# Fitting a minibinder to a bacterial polyketide cyclase

The site on this bacterial polyketide cyclase posed a problem of mixed chemistry. Nonpolar side chains from strands and helices lay beside charged residues of both signs and backbone groups able to form hydrogen bonds. A binder had to cover the oily surface without depriving the polar groups of either water or a partner.

Target sequence: MELGFTVAVHAAKEKIWEYYSDIQKWYLWEKDLKSISLDKGFKTGSKGVMELDGMPPVHYVLSFVKENYGFCDKTETPFGNLYFNHEIIEAADKKVSVKHSVRLETDTMNAEKLSFLRQVFSNVPEAVLLLKRQAEL

Starting minibinder, 64 residues: MDKEVDKFVDEMLKKVEKAKHPDGDFLKQFLENFRKHYKKYGNQPLKLPLSFESVKRFVEKVLQ

Here is the predicted structure of the unmutated complex.
């Protein structure tokens, strides 16, 4: 099950990519971020740790990276694997949109897991707003 | 079903218009995205990403 949000961003895809691929810029669009690390640079398979307000350390893997197009980070949870996808979408007329989405990978979906996914997704609109603000400066 | 979400979203859009906030265009896109999603999945409440309460809370937080 995947939940997503797409918005127009009036900025070049390369500028938006800088805010994704430089993990020190994540502080500018991930409001609750206290610390972040990544072991092998911003590429598929790299592993890292981040700390968010009120949470234990979160271990993540970059499950997909495509320069100027998007990336996905994966976190394992007791309810299944969470995939946080970030897409930069450029239309033929050069208009750019950004889509952030969360997917819960689980063998069996139920009400508790759906409630968990919705809670995780509830933080996505603010992250997209902050990213849009930064990219459009 | 569609009338309930339209009433809710139209009320929120009025708040956004009156506030004249710099992020008003973002909030309009957010509310229209919610309307579209609700109309697609509203009879399947377990497929909705956000509740009316969560949407209202976010709009009000941004407009503060």
């Amino acid at each position: 099950m995947e939940l997503g949000f797409t918005v127009a961003v009036h900025a070049a895809k390369e500028k938006i990519w800088e805010y994704y691929s430089d993990i020190q810029k994540w502080y500018l669009w991930e409001k609750d971020l206290k610390s972040i690390s990544l072991d092998k640079g911003f590429k598929t398979g790299s592993k890292g740790v981040m700390e968010l307000d009120g949470m234990p350390p979160v271990h993540y893997v970059l499950s997909f990276v495509k320069e100027n197009y998007g990336f996905c980070d994966k976190t394992e949870t007791p309810f299944g694997n969470l995939y946080f996808n970030h897409e930069i979408i450029e239309a033929a007329d050069k208009k750019v949109s950004v889509k952030h989405s969360v997917r819960l990978e689980t063998d069996t979906m139920n009400a508790e897991k759906l409630s968990f996914l919705r809670q995780v997704f509830s933080n996505v609109p603010e992250a997209v707003l902050l990213l849009k603000r930064q990219a459009e400066l | 079903m569609d009338k309930e979400v339209d009433k809710f979203v139209d009320e929120m859009l009025k708040k956004v218009e009156k506030a004249k906030h710099p992020d008003g265009d973002f909030l309009k896109q957010f509310l229209e995205n919610f309307r579209k999603h609700y109309k697609k999945y509203g009879n399947q409440p377990l497929k909705l990403p956000l509740s009316f309460e969560s949407v209202k809370r976010f709009v009000e937080k941004v407009l503060q």

Structures and binding outcomes alike were a model's predictions about the interface, not measurements. Each mutant was made from the best design up to that point, called the current lead, and was compared with it.

1. The D23Q substitution changed a binder loop residue, Asp23, which rested against the target's Leu129 and formed a salt bridge with its Arg133. Computed binding fell sharply, and the starting design remained the current lead. The mutant could not be placed on the target with confidence, so its contacts were unknown. Glutamine can form hydrogen bonds but is longer and uncharged, which suggested that the negative charge facing Arg133 had mattered.

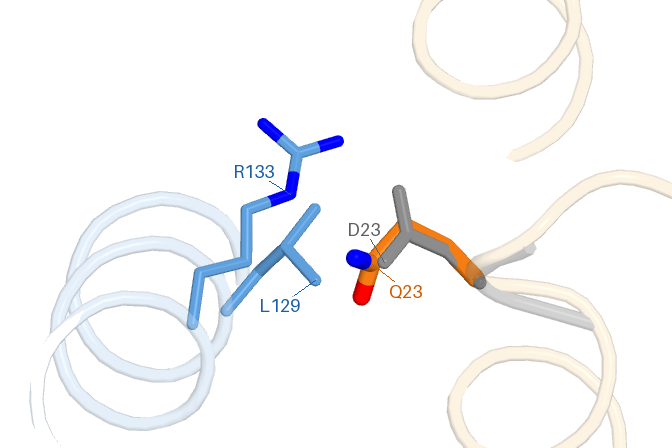
D23Q laid onto the earlier pose near target Leu129 and Arg133, with the old side chain in gray, the new one in orange and target residues in blue. These views use one predicted model apiece and draw its polar contacts as dashes; the description keeps to bonds found in a majority of the models.

2. In the binder's third helix, F58G replaced a ring that lay against the target's Pro125 and Glu126. The result was a large predicted loss, and Phe58 stayed. No reliable bound arrangement emerged. Glycine offers no side chain for packing and tends to destabilize helices, so either effect could have been responsible.

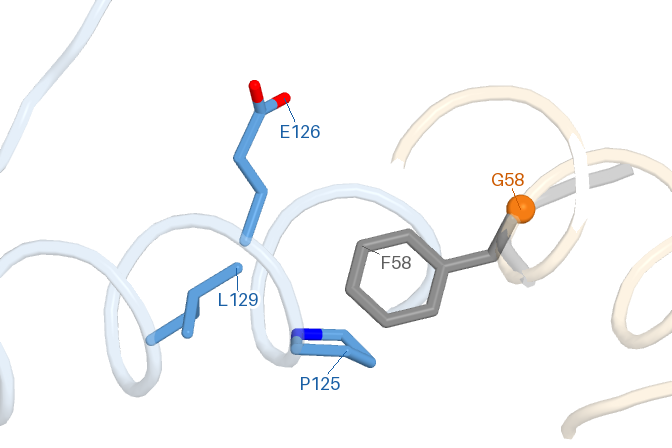
F58G laid onto the earlier pose, with target Pro125, Glu126 and Leu129.

3. Pro49, in a binder loop, touched the target's Leu3 and Phe121, and P49F exchanged it for an aromatic residue. Computed binding went down steeply, and the substitution was dropped. The mutant had no trustworthy pose to inspect. Proline is compact and restricts the backbone, so phenylalanine may have been too bulky or may have let the loop change shape.

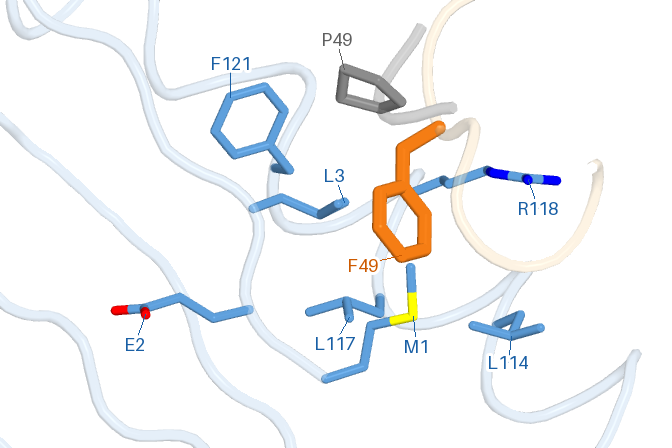
P49F laid onto the earlier pose, among target residues including Leu3, Arg118 and Phe121.

4. In the same loop, K47L replaced a lysine that leaned on the target's Met1. This brought a large predicted gain, and the mutant became the current lead. Leu47 still touched Met1, while the binder's neighboring Leu46 picked up a contact with the target's Ala111. Leucine probably suited these nonpolar surroundings better than a charged side chain, which is costly to withdraw from water, and it may have helped the loop settle.

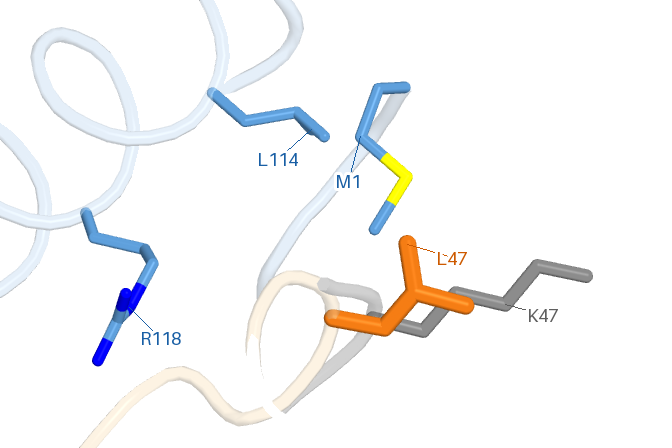
K47L with target Met1, Leu114 and Arg118.

5. The N33W substitution fell in the binder's second helix, where Asn33 touched the target's Phe5. Computed binding went up, and Trp33 joined Leu47 in the current lead. The tryptophan kept the Phe5 contact, reached the target's Phe121 and formed a hydrogen bond to the backbone of its Gly4. The indole apparently served two purposes, with its broad face spanning aromatic residues from a strand and a helix while its NH supplied a polar partner.

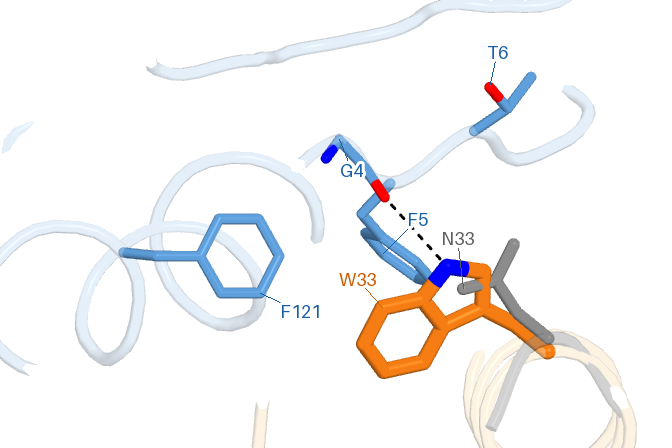
N33W with target Gly4, Phe5, Thr6 and Phe121.

6. Also in the second helix, F26M altered a residue nestled among the target's Phe5, Val7, Val128, Leu129 and Lys132. A large predicted loss followed, and the current lead kept Phe26. The mutant's placement was too uncertain to yield contacts. Methionine is nonpolar but slender and flexible, so the position seemed to need the shape of a flat, rigid ring as well as hydrophobicity.

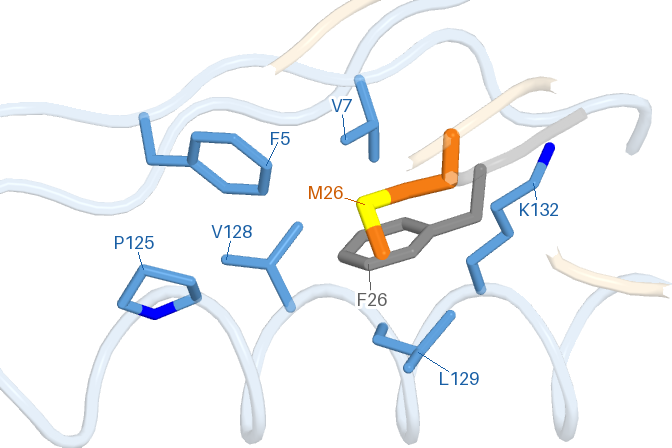
F26M with target Phe5, Val7, Pro125, Val128, Leu129 and Lys132.

7. One helical turn along, the binder's Gln29 lay against the target's Val7 and Ala8 and made a hydrogen bond to the Ala8 backbone. With Q29F, computed binding dropped a long way, and the mutant was set aside. No dependable complex was predicted. A phenyl ring cannot reproduce the hydrogen bonding of an amide, so it may have left the strand's backbone without a partner, or simply crowded it.

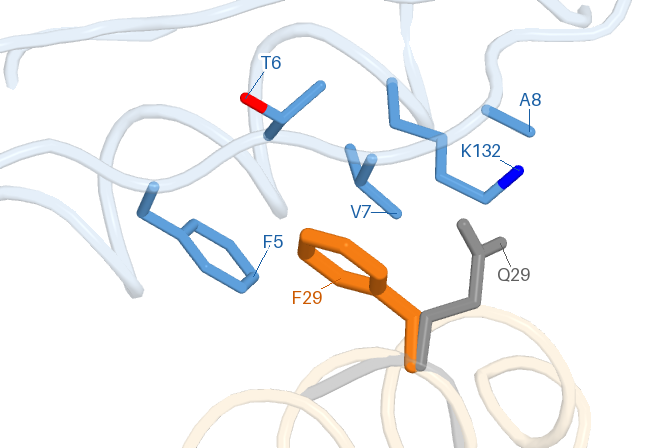
Q29F laid onto the earlier pose, with target Phe5, Thr6, Val7, Ala8 and Lys132.

8. The S54E substitution changed a serine in the binder's third helix that had no consistent contact with the target. Computed binding rose, and Glu54 was carried forward with Leu47 and Trp33. The longer, acidic side chain formed a salt bridge with the target's Arg118. Elsewhere, the binder's Asp25 gained a hydrogen bond to the target's His10 and a contact with Lys132, while approaching the like-charged Glu136. The binder's Leu47 lost touch with Met1. The new charge pair was a plausible contributor, but its effect could not be separated from these wider shifts.

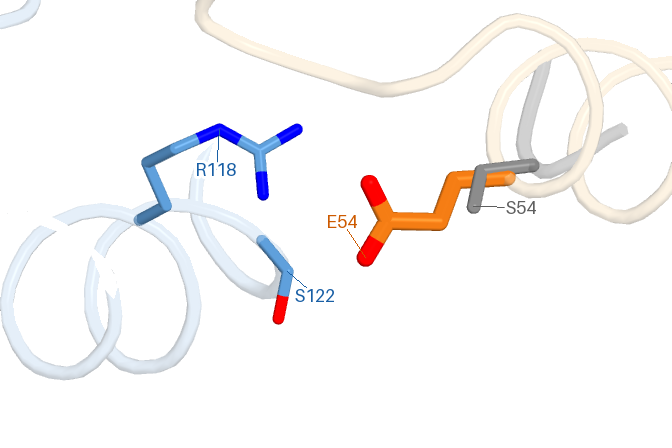
S54E with target Arg118 and Ser122.

9. With P49K, a lysine took the place of the loop proline that sat against the target's Leu3 and Phe121. The predicted loss was large, and the current lead stood. Lys49 made a backbone hydrogen bond to the target's Arg118 but neither of the nonpolar contacts, and the binder's distant Asp25 lost its contacts too. Trading a compact, rigid residue for a long, charged one appeared to have shifted how the whole binder sat.

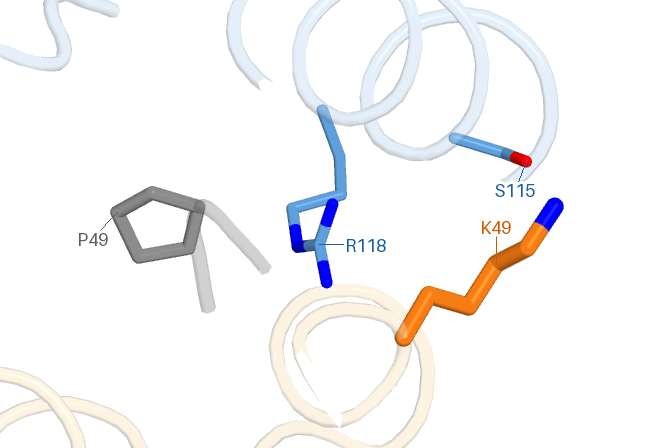
P49K with the old binder laid onto the new pose, near target Ser115 and Arg118.

10. In the third helix, K61H replaced a lysine that formed a salt bridge with the target's Glu126 but also lay near its positively charged Lys31. Computed binding was essentially unchanged, so Lys61 was retained. His61 made a hydrogen bond to Glu126. Because histidine is mostly neutral, it may have given up an attraction and a repulsion of similar size.

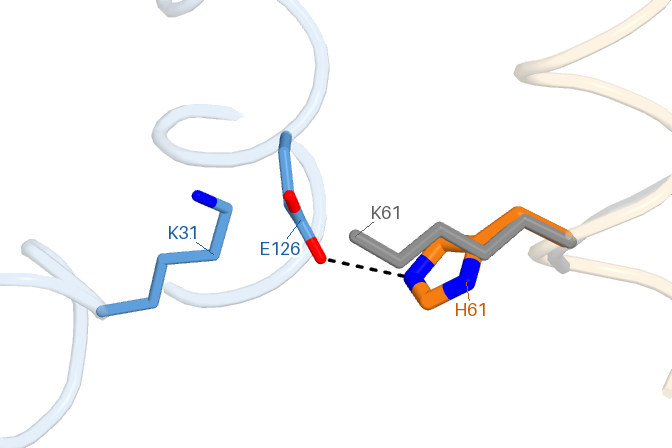
K61H with target Lys31 and Glu126.

11. The P49Y substitution put a phenolic ring where the binder's Pro49 met the target's Leu3 and Phe121. Computed binding fell far below that of the current lead, which kept its proline. Tyr49 touched the target's Met1, Leu3 and Arg118, but not Phe121. The binder's Leu47 regained Met1, while its Asp25 lost its contacts. The loop seemed to accommodate the larger residue at the expense of the fit elsewhere.

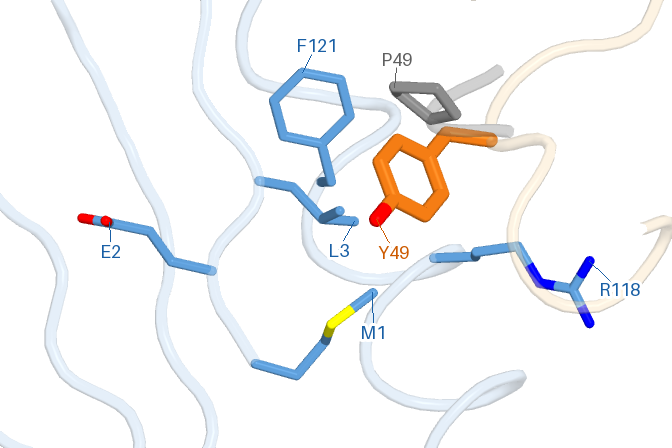
P49Y with target Met1, Glu2, Leu3, Arg118 and Phe121.

12. The binder's loop residue Leu48 used its backbone to form a hydrogen bond with the target's Arg118, and L48I swapped it for its isomer. Predicted binding held about level, and the current lead was unchanged. Ile48 kept the hydrogen bond, as was reasonable for a contact made by the main chain. The salt bridge from the binder's Glu54 to Arg118 disappeared without evident cost, a reason for caution in crediting that bridge for the earlier predicted gain.

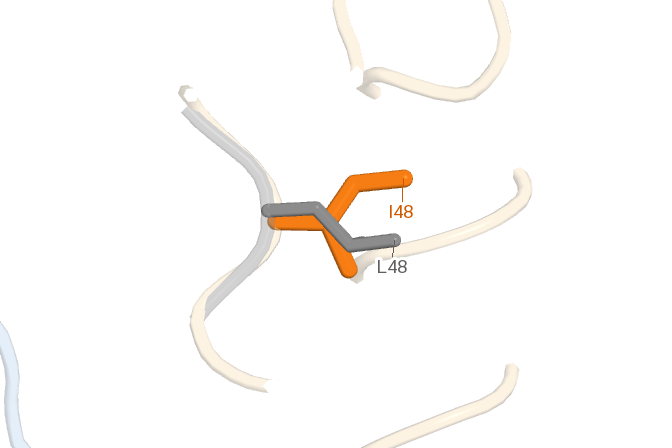
L48I, with no target residue near enough to be drawn.

13. In the same loop, L46S put a small polar residue in place of a leucine that touched the target's Ala111. There was no clear predicted gain or loss, and Leu46 stayed. Ser46 only grazed the target's Leu114 and Arg118, and the binder's Glu54 again lost its salt bridge. The leucine's contact with a small alanine side chain had probably contributed little.

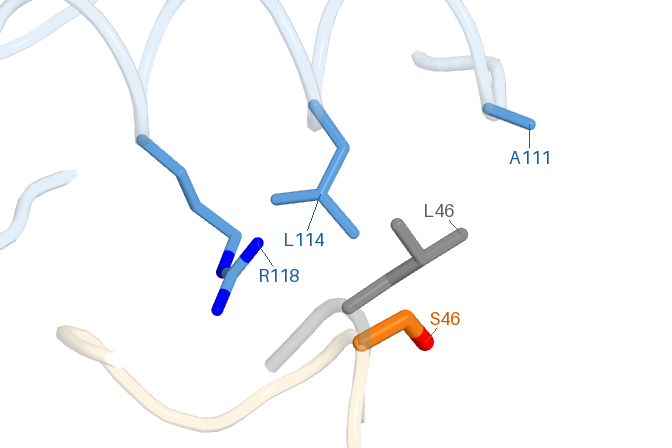
L46S with target Ala111, Leu114 and Arg118.

14. The F26R substitution introduced a positive charge into the second helix, where Phe26 now contacted the target's Phe5, Val128, Leu129 and Lys132. Computed binding went down heavily, and the substitution was not kept. The mutant's position on the target could not be established. Arginine would presumably have placed its charge among nonpolar side chains and near Lys132, and like methionine it lacked the shape of the phenyl ring.

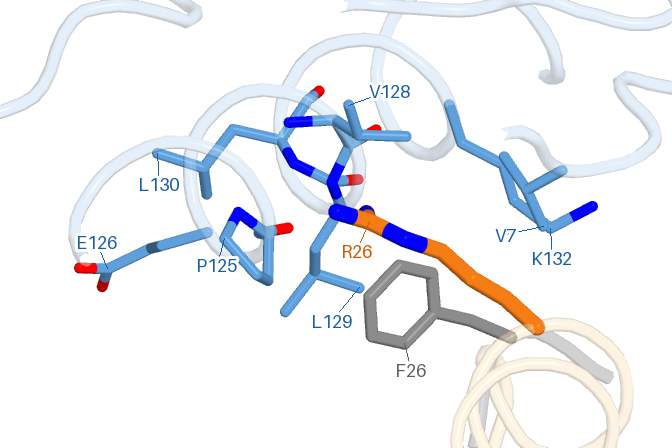
F26R laid onto the earlier pose, among target residues including Val7, Val128, Leu129 and Lys132.

15. In the second helix, W33L replaced the tryptophan that touched the target's Phe5 and Phe121 and bonded to the Gly4 backbone. This produced a large predicted loss, so Trp33 remained. Leu33 kept only the Phe5 contact, much as asparagine had. With both a smaller polar residue and a smaller nonpolar one falling short, the advantage likely lay in the indole's reach, its hydrogen bond or both.

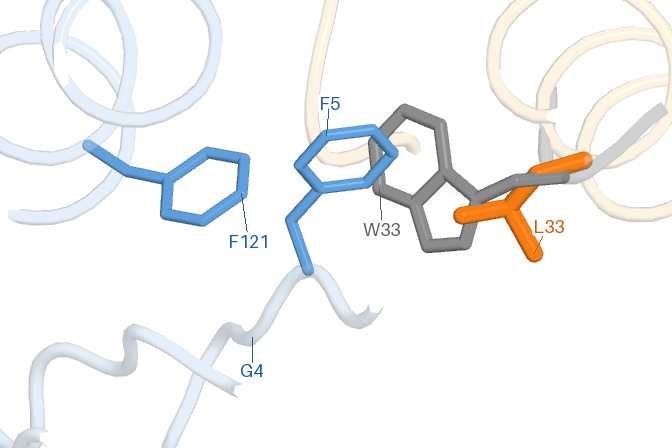
W33L with target Gly4, Phe5 and Phe121.

16. With P49W, tryptophan replaced the loop proline beside the target's Leu3 and Phe121. Computed binding dropped sharply, and the current lead was retained. Trp49 kept both contacts and added packing and a backbone hydrogen bond with the target's Arg118, so the local contacts did not explain the result. As with lysine and tyrosine here, the binder's Asp25 lost its contacts, suggesting that proline helped to seat distant parts of the binder together.

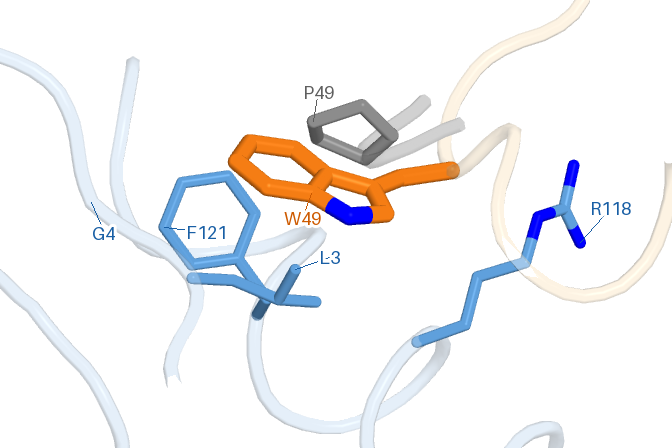
P49W with target Leu3, Gly4, Arg118 and Phe121.

The best design overall was mutant 8, which carried K47L, N33W and S54E. Its computed binding was far above that of the start, and its interface was predicted with confidence.

Final sequence: MDKEVDKFVDEMLKKVEKAKHPDGDFLKQFLEWFRKHYKKYGNQPLLLPLSFEEVKRFVEKVLQ

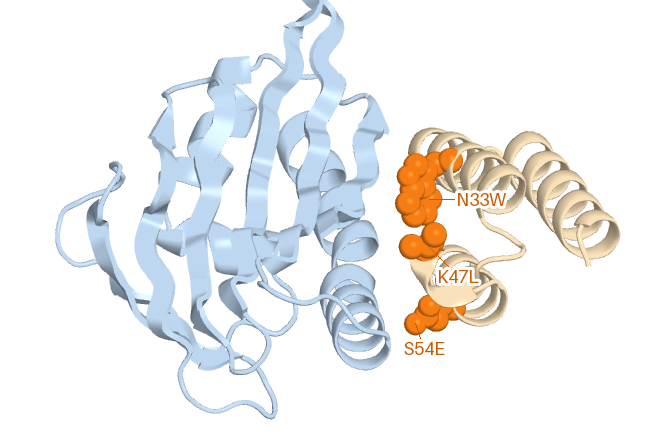
The whole final complex, with the target in pale blue, the binder in pale orange and the side chains that differ from the start as orange spheres.

The predictions favored a binder that laid aromatic side chains across the target's nonpolar surface. Phe26 sat among the target's Phe5, Val128 and Leu129, Trp33 spanned Phe5 and Phe121 while bonding to the Gly4 backbone, and Phe58 covered Pro125. In the binder's loop, they favored proline at position 49 and leucine over lysine at 47, although Leu47 had no steady target contact in the final complex. The binder's Phe30, Leu50 and Val62 also lined the interface but were never varied.

Around this center, the predictions favored polar residues matched to their neighbors: Asp23 opposite the target's Arg133, Gln29 beside the backbone of its Ala8, and Glu54 near its Arg118, even though that last salt bridge appeared dispensable. Binder positions 46, 48 and 61 each tolerated the one alternative tried. The changes to avoid, on this computed evidence, were larger residues at 49, flexible or charged replacements for the ring at 26, smaller residues at 33, glycine at 58, and removal of the charge at 23 or the amide at 29.